# A helical minibinder against phosphoglycerate mutase

The target, phosphoglycerate mutase from an unclassified Oceanospirillaceae bacterium: MLKRKTFYFLRHGQTDWNLAKRIQGQADIPLNESGRLQAIAVAKLVAELDIGSIFTSSLSRAYETAEIVKAKQDLHISVIEELKEVTIGVRDGDLRGEWYQRWKTGDIVISGAESRADFRQRIAVGINKVLAYPETALIVSHGGVYSTLKEAINIYPEVALENCMLLKLSPDPDNDTQWLVTVLSDTP

The starting 93-residue minibinder: MSEEEKELLEYIEEHIFDYINFFKASGKEYIDKKENGEEVSPDLKDIQELAKRATKYILALFLGEEFTEEELEELKSLVKEVERKNEEYKKSR

Modelled complex:
């Protein structure tokens, strides 16, 4: 169960594997040039947020995005290991294909892949570590992390999360089983 | 750092998001054409090479890093080239 506190969420910038439609998982793939430019562009929106801390996955694509959006601000960046992307085991690095959907529905088993339950619990632990801090936080993380978060809590409305899309997530004051999401960034 | 170099950096900071938007738009067109099997013009290829050269300076400036005299001379040249290519790109679209 997540603590009911407002936080911001930013998916890391583009990598060459995003562009190539390769599953990254926990492979440590860096931002590409477009990803760095995306992070610079969203940094001006981040500068307007009332946040006290930035928390990031240890994977370099997330960490570098966090560094860029922090820019010259006097903010601390903390690494939370639990915020890493899901690993799909031996399939990390493979082209996205029909197997990926079959894996998501449970039709196939992949050696070394995190179970969806274990991944969901790991992310809940990671986000609650962030939400234990008094300051409002920005979390810089991954697409799969947001997808598993949506499985754990009721988020309204539906958002298709893209690279460097900045979200605000707030507890719904009128529905204690719901969270509201607002997209703050311009369309990529 | 000379007054001229200081003015150059201030000028770049004032226009930096125009340069970023130019590279994002041209980069998207490049990728879309490649994915659709369309021919990519020499001009669009040149813009991608320019983006590759310029991004390290855009990032360094955004993070507040200092530049050597040699880097400042290259940056002066790059700004002119970026602005020329951006104007040509806008007019052809």
């Amino acid at each position: 169960m997540l603590k009911r506190k407002t936080f911001y969420f930013l998916r890391h910038g583009q990598t060459d594997w995003n562009l190539a439609k390769r599953i990254q998982g926990q492979a440590d793939i860096p931002l590409n040039e477009s990803g760095r430019l995306q992070a610079i562009a969203v940094a001006k929106l981040v500068a307007e947020l009332d946040i006290g801390s930035i928390f990031t996955s240890s994977l370099s694509r997330a960490y570098e995005t966090a560094e860029i959006v922090k820019a010259k601000q006097d903010l601390h960046i903390s690494v939370i290991e639990e915020l890493k992307e899901v690993t799909i085991g031996v399939r990390d690095g493979d082209l996205r294909g029909e197997w990926y959907q079959r894996w998501k529905t449970g039709d196939i088993v992949i050696s070394g892949a995190e179970s969806r339950a274990d991944f969901r619990q790991r992310i809940a632990v990671g986000i609650n570590k962030v939400l234990a801090y008094p300051e409002t936080a920005l979390i810089v993380s991954h697409g799969g992390v947001y997808s598993t978060l949506k499985e754990a809590i009721n988020i309204y409305p539906e958002v298709a999360l893209e690279n460097c899309m900045l979200l605000k997530l707030s507890p719904d004051p009128d529905n204690d089983t719901q969270w509201l999401v607002t997209v703050l960034s311009d369309t990529p | 750092m000379s007054e001229e170099e200081k003015e150059l950096l201030e000028y770049i900071e004032e226009h930096i998001f125009d340069y970023i938007n130019f590279f994002k738009a041209s980069g998207k067109e490049y990728i879309d054409k490649k994915e659709n099997g369309e021919e990519v013009s020499p001009d669009l290829k040149d813009i991608q090479e320019l983006a590759k050269r310029a991004t390290k300076y855009i990032l360094a400036l955004f993070l507040g890093e200092e530049f050597t005299e040699e880097e400042l001379e290259e940056l002066k040249s790059l700004v002119k080239e970026v602005e020329r290519k951006n104007e040509e790109y806008k007019k052809s679209r």

The site centred on the target helix bearing Glu33, Leu37, Ile40 and Lys44, with Ile68 and Ala71 alongside and Leu19 farther off. The binder met it with two helices, the first contributing Phe17, Ile20 and Ile31, the second Thr55, Ile58, Leu59 and Phe62. All structures and effects described here were computed, not measured.

## The loop after the second helix

The first mutant, Glu65Lys + Glu66Asp, altered binder loop residues that had no steady contact with the target. It was predicted to perform on a par with the starting design. Neither replacement engaged the target either.

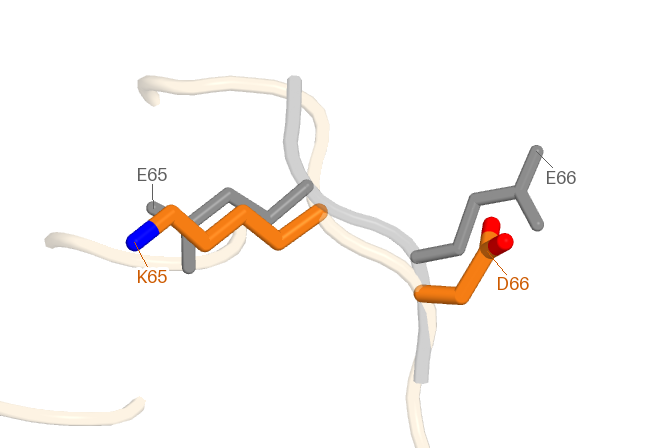
Glu65Lys + Glu66Asp, with old side chains gray and new ones orange; target residues, blue in the close-ups, are too distant to appear here. Only one of the repeated predictions is pictured each time, with dashes for its possible hydrogen bonds; the text goes by what most predictions agree on, which may be fewer bonds.

Glu65Lys was then tried alone at the same unengaged position. In silico it looked like a wash. The lysine found no partner, which probably explains why reversing the charge mattered so little, and the starting design remained the current lead.

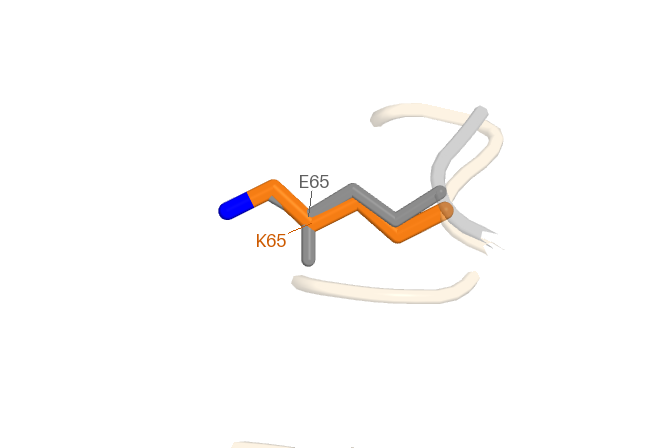
Glu65Lys, with no target residue near enough to draw.

## Around the target's Ile40

Phe17Asp + Phe62His replaced two aromatics: Phe17 had rested on the target's Ile40 and Lys44, and Phe62 on Ile40, Ala43, Ile68 and Ala71. The predicted effect was stronger binding, and this became the current lead. Asp17 formed a salt bridge with Lys44, while His62 kept most of the old packing and hydrogen-bonded to the backbone of Ile68. Histidine offers both a flat ring and polar nitrogens, which may suit this spot, though this mutant alone could not apportion the credit.

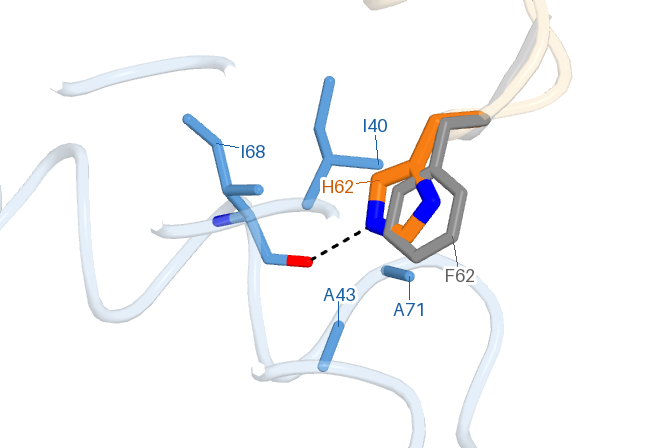
Phe62His among the target's Ile40, Ala43, Ile68 and Ala71.

Ile20Met lengthened a first-helix side chain that only grazed the target's Leu37 and Ile40. Against the current lead, it likely tied on binding. Methionine settled against both and against Ala41, and the binder's Lys24 reached the target's Pro188, but the added contact brought no evident return.

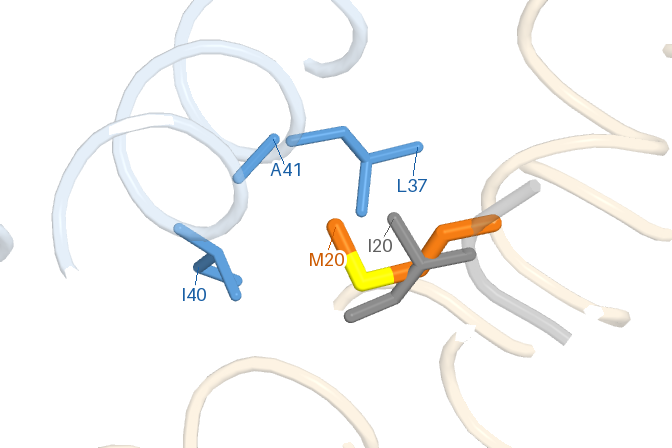
Ile20Met beside the target's Leu37, Ile40 and Ala41.

Thr55Tyr + His62Val altered the second helix, where Thr55 lay against the target's Glu33 and Leu37 and His62 held its backbone hydrogen bond. The mutant was predicted to perform far worse, and yielded no reliable pose. Tyrosine may have been too large, and valine has no side-chain hydrogen bond to offer; either could have been responsible.

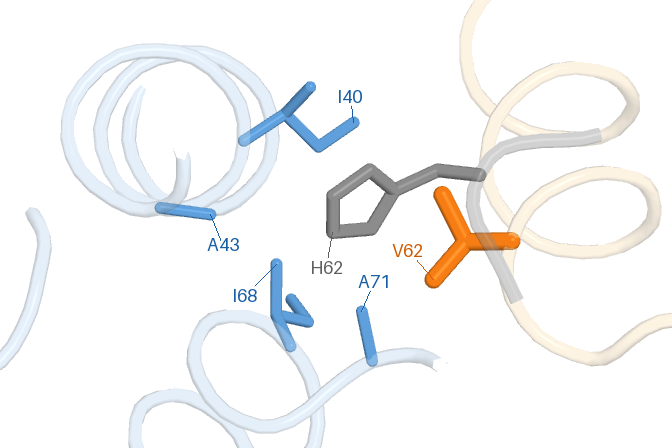
His62Val overlaid on the earlier pose, with the target's Ile40, Ala43, Ile68 and Ala71.

Asp17Glu + Leu59Phe extended the acid paired with the target's Lys44 and enlarged the leucine lying on Ile40 and Ile68. Computationally, this looked like a major downgrade. Again the binder could not be placed with confidence. Since glutamate preserves the charge, a poorly fitting ring at 59 was the more natural suspect, but it was not tested alone.

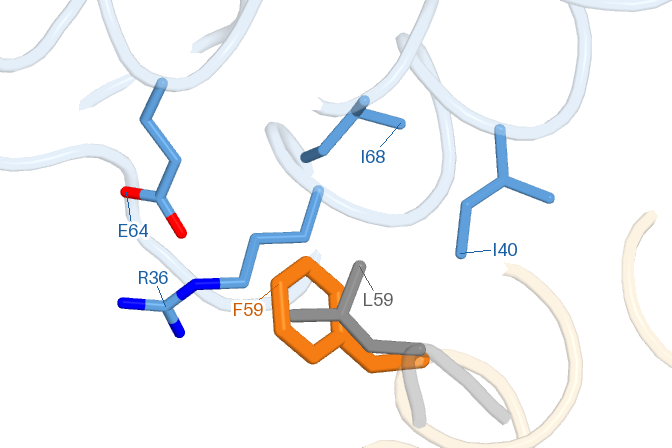
Leu59Phe near the target's Arg36, Ile40, Glu64 and Ile68.

## The first helix, Ser34 and the target's tail

Phe23Lys replaced a ring that only brushed the target's Leu37. The expected effect was much stronger binding, and the mutant became the current lead. Lys23 lay against Glu33 and Ser34, and the whole pose shifted: the binder's Glu13 met Lys44, its Ile16 met Leu37 and Ile40, and Asp17 lost its salt bridge. The gain plausibly came from this reseating more than from lysine's own contacts.

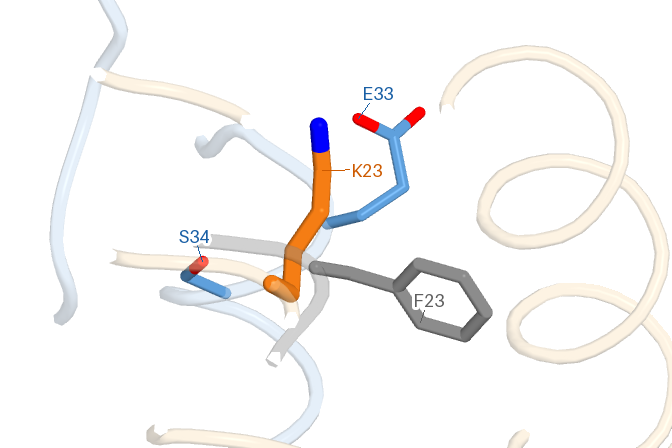
Phe23Lys by the target's Glu33 and Ser34, with the old binder overlaid on the new pose.

Asp17Phe + Lys23Phe restored both original rings, at a point when Asp17 touched the target's Pro188 and Lys23 touched Glu33 and Ser34. It likely won on binding, and took over as the current lead. Phe17 now spread across the target's C-terminal Asp186, Thr187 and Pro188, and Phe23 lay on Leu37. The binder's Glu13 formed a salt bridge with Lys44, and its Ala51 met Glu33, while Thr55 left Leu37. Lys23 had proved dispensable, and a broad ring presumably covered the tail better than aspartate.

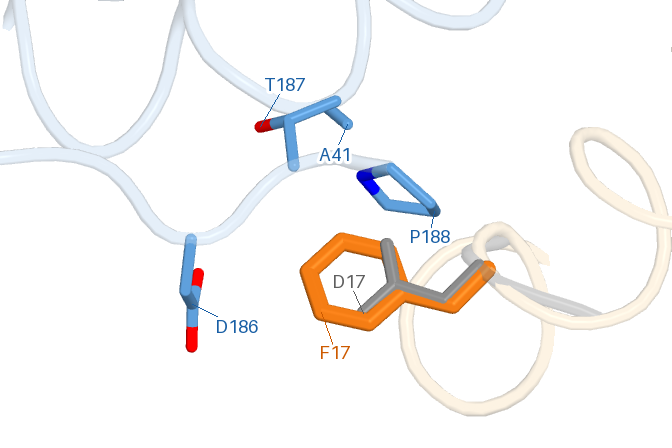
Asp17Phe with the target's Ala41, Asp186, Thr187 and Pro188.

## Glu33 and Leu19

Lys52Arg exchanged one base for another where the second helix rested on the target's Glu33. Predicted performance matched the current lead. Arginine scarcely reached Glu33, the binder's Phe23 picked up Ser34, and its Lys24 lost a backbone hydrogen bond with that serine, apparently without net cost.

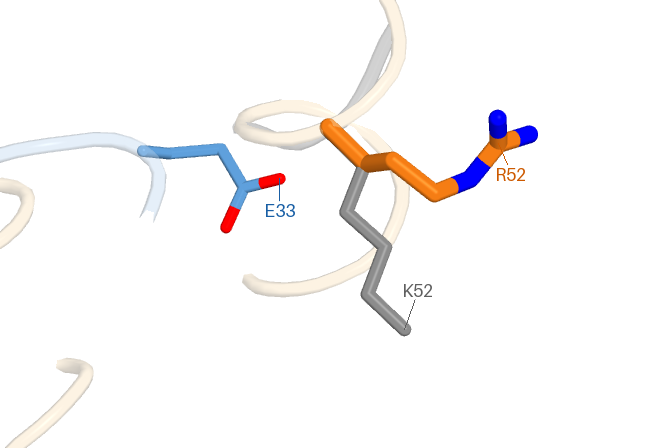
Lys52Arg next to the target's Glu33.

In Lys24Ile + Ile31Val, the outgoing lysine had that bond with the target's Ser34 and touched Pro188, while Ile31 covered Asp16, Leu19 and Ala20. In silico this was a severe downgrade. Ile24 lay on Leu37 and Pro188, and Val31 retained only Leu19. The pose moved, costing the binder its Glu13 salt bridge and Ile16 packing. New contacts, including a salt bridge from its Glu35 to the target's Lys21, evidently did not compensate. Either change could have unseated the helix.

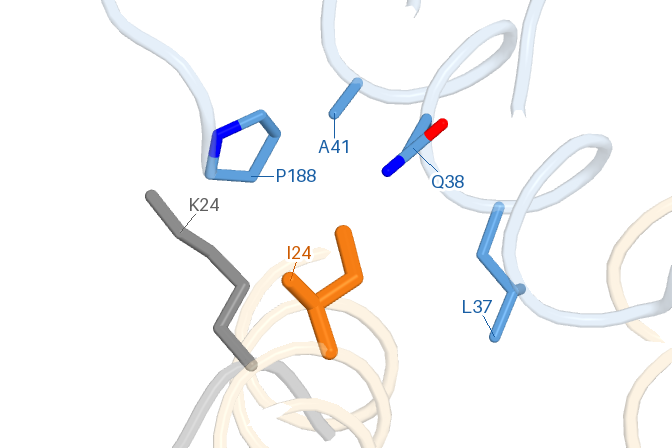
Lys24Ile with the target's Leu37, Gln38, Ala41 and Pro188, the old binder overlaid on the new pose.

Lys24Arg + Leu59Phe revisited the lysine by the target's Ser34 and Pro188, and the leucine on Ile40 and Ile68. The predicted effect was weaker binding. Arg24 only skimmed its neighbours, Phe59 kept Ile68 but lost Ile40, and the binder's Phe17 slipped off Thr187. Both larger side chains seemed to fit less well, so the blame could not be assigned.

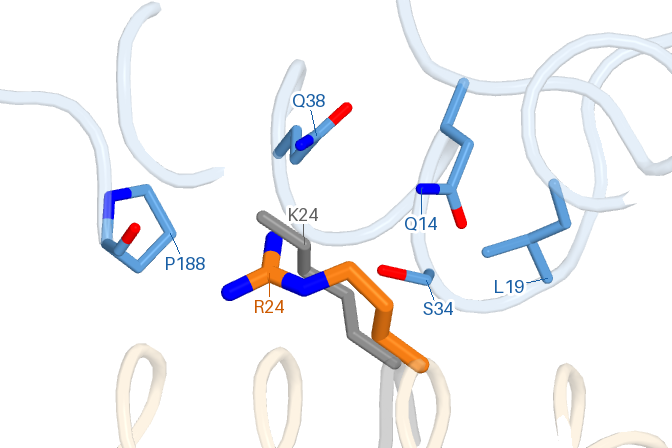
Lys24Arg amid the target's Gln14, Leu19, Ser34, Gln38 and Pro188.

Lys28Gln neutralised a first-helix residue in glancing contact with the target's Leu19. Against the current lead, it was a predicted tie. Glutamine leaned on Leu19 and hydrogen-bonded to its backbone, but a bond at the rim may do little more than replace one to water.

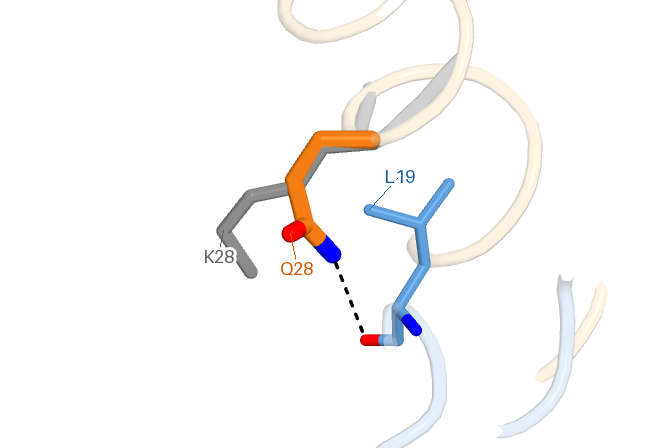
Lys28Gln beside the target's Leu19.

## The edges of both helices

Asn21Leu + Lys52Asn changed residues touching the target's Pro188 and Glu33, respectively. The mutant was computed to perform about as well as the current lead. Leu21 stayed on Pro188, Asn52 hydrogen-bonded to Glu33, and the binder's Phe17 gained Ala41. A positive charge at 52 appeared unnecessary.

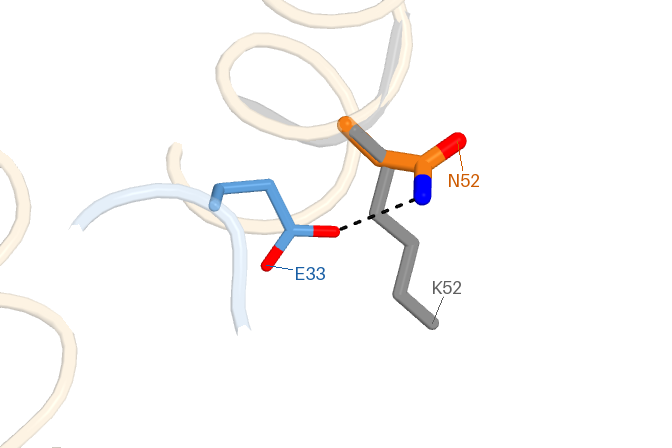
Lys52Asn facing the target's Glu33.

Phe23Tyr + Ala51Leu added a hydroxyl to the ring on the target's Leu37 and bulk to the alanine against Glu33. Modelling showed little difference in binding. Tyr23 extended to Glu33 and Ser34, whereas Leu51 hardly met Glu33. The binder's Glu35 gained the target's Ala20 and its Ile16 lost Leu37, so gains and losses may have cancelled.

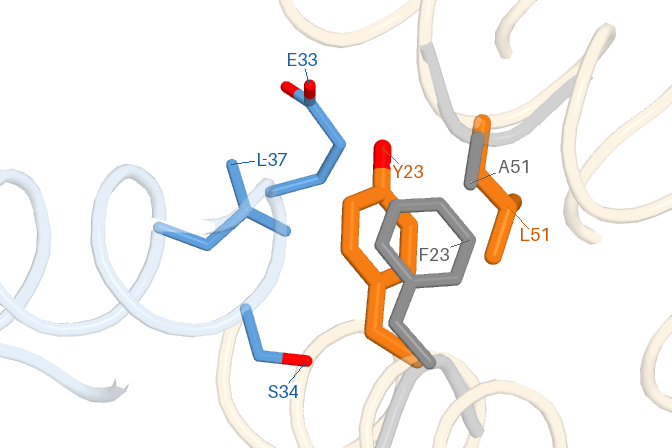
Phe23Tyr + Ala51Leu by the target's Glu33, Ser34 and Leu37.

Asn21His + Leu63Gly altered the asparagine on the target's Pro188 and removed a side chain that skirted Glu67, Ala71 and Lys72. Binding was expected to be neither stronger nor weaker. His21 had no steady partner, Gly63 only grazed Lys72, and the binder's Lys24 again lost its bond with Ser34 amid small rearrangements. Neither replaced residue seemed to bear much load.

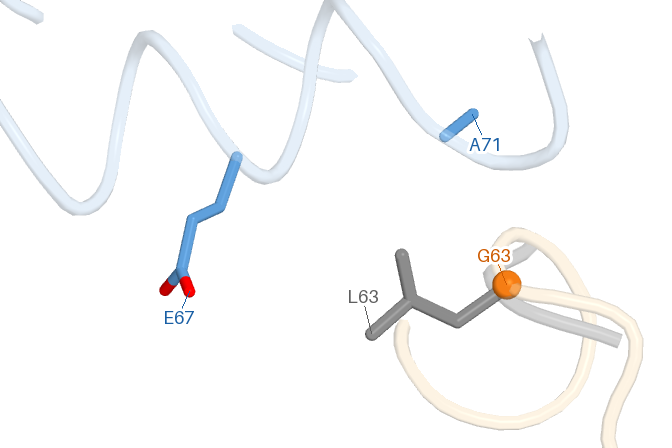
Leu63Gly near the target's Glu67 and Ala71.

Phe23Leu + Lys52Arg replaced the ring on the target's Leu37 and the lysine on Glu33. It likely drew level with the current lead on binding. Leu23 touched Glu33, Ser34 and Leu37, Arg52 stayed on Glu33, and the binder's Thr55 regained Leu37. Aromaticity at 23 was apparently optional.

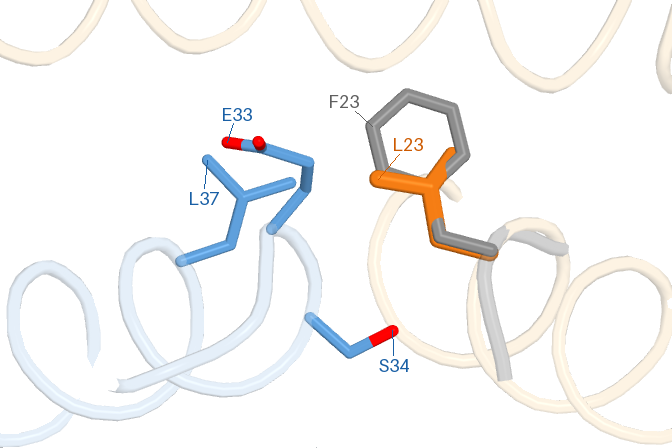
Phe23Leu against the target's Glu33, Ser34 and Leu37.

Leu63Lys put a charge where leucine lightly touched the target's Glu67, Ala71 and Lys72. Its predicted performance was on a par with the current lead. The lysine merely brushed Lys72 and made no salt bridge with Glu67, consistent with a position on the fringe of the interface.

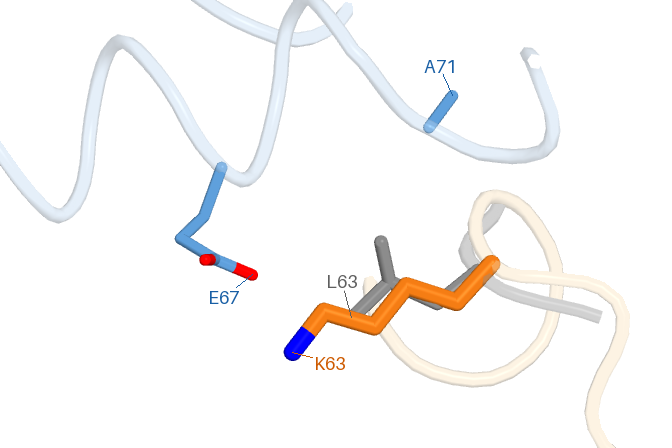
Leu63Lys near the target's Glu67 and Ala71.

Lys24Phe + Lys52Trp placed large aromatics at the position by the target's Ser34 and Pro188 and the one on Glu33. In silico it looked like a steep downgrade, with no dependable pose. Crowding at 24 would fit the earlier losses there, but tryptophan was also bulkier than anything else tried at 52.

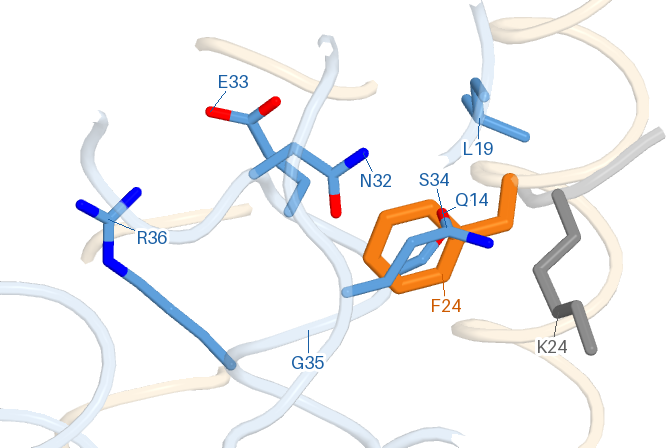
Lys24Phe overlaid on the earlier pose, with target residues including Gln14, Leu19, Ser34 and Arg36.

## The resulting interface

The best design overall came from Asp17Phe + Lys23Phe: MSEEEKELLEYIEEHIFDYINFFKASGKEYIDKKENGEEVSPDLKDIQELAKRATKYILALHLGEEFTEEELEELKSLVKEVERKNEEYKKSR

Its interface was modelled with confidence, and its predicted binding was far better than at the start. With positions 17 and 23 restored, the only net change was Phe62His, which isolated that change as sufficient for the gain over the starting design. The new backbone hydrogen bond is a plausible cause, though it does not readily explain why the distant first helix also sat differently.

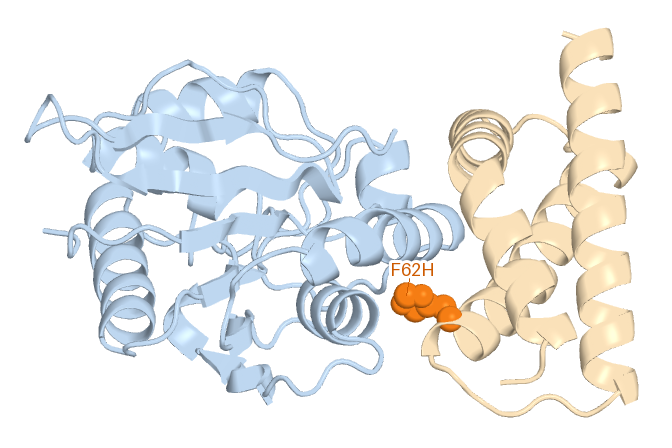
The whole complex, with the target pale blue, the binder pale orange and the changed side chain, His62, as orange spheres.

For this target, the predictions favor a nonpolar core with polar anchors at its edges. The best-supported choice is histidine at binder position 62, packing on the target's Ile40 and Ala71 and bonding to the Ile68 backbone. Aliphatic side chains at binder positions 16, 20, 58 and 59 cover the target's Leu37, Ile40 and Ile68. Phenylalanine is preferred to aspartate at 17, against the target's tail, and the binder's Glu13 and Glu35 pair with the target's Lys44 and Arg22.

The predictions also favor keeping the binder's Lys24, Ile31, Thr55 and Leu59. Every mutant altering one of them fared worse, though always with a second change present, so caution about branching or bulk at 24, shortening at 31 and aromatics at 55 and 59 remains an inference. The same holds for valine at 62 and tryptophan at 52. Binder positions 21, 23, 28, 51, 63, 65 and 66 tolerated the substitutions tried, as did 52 with arginine or asparagine, but extra contacts around the rim seldom improved predicted binding.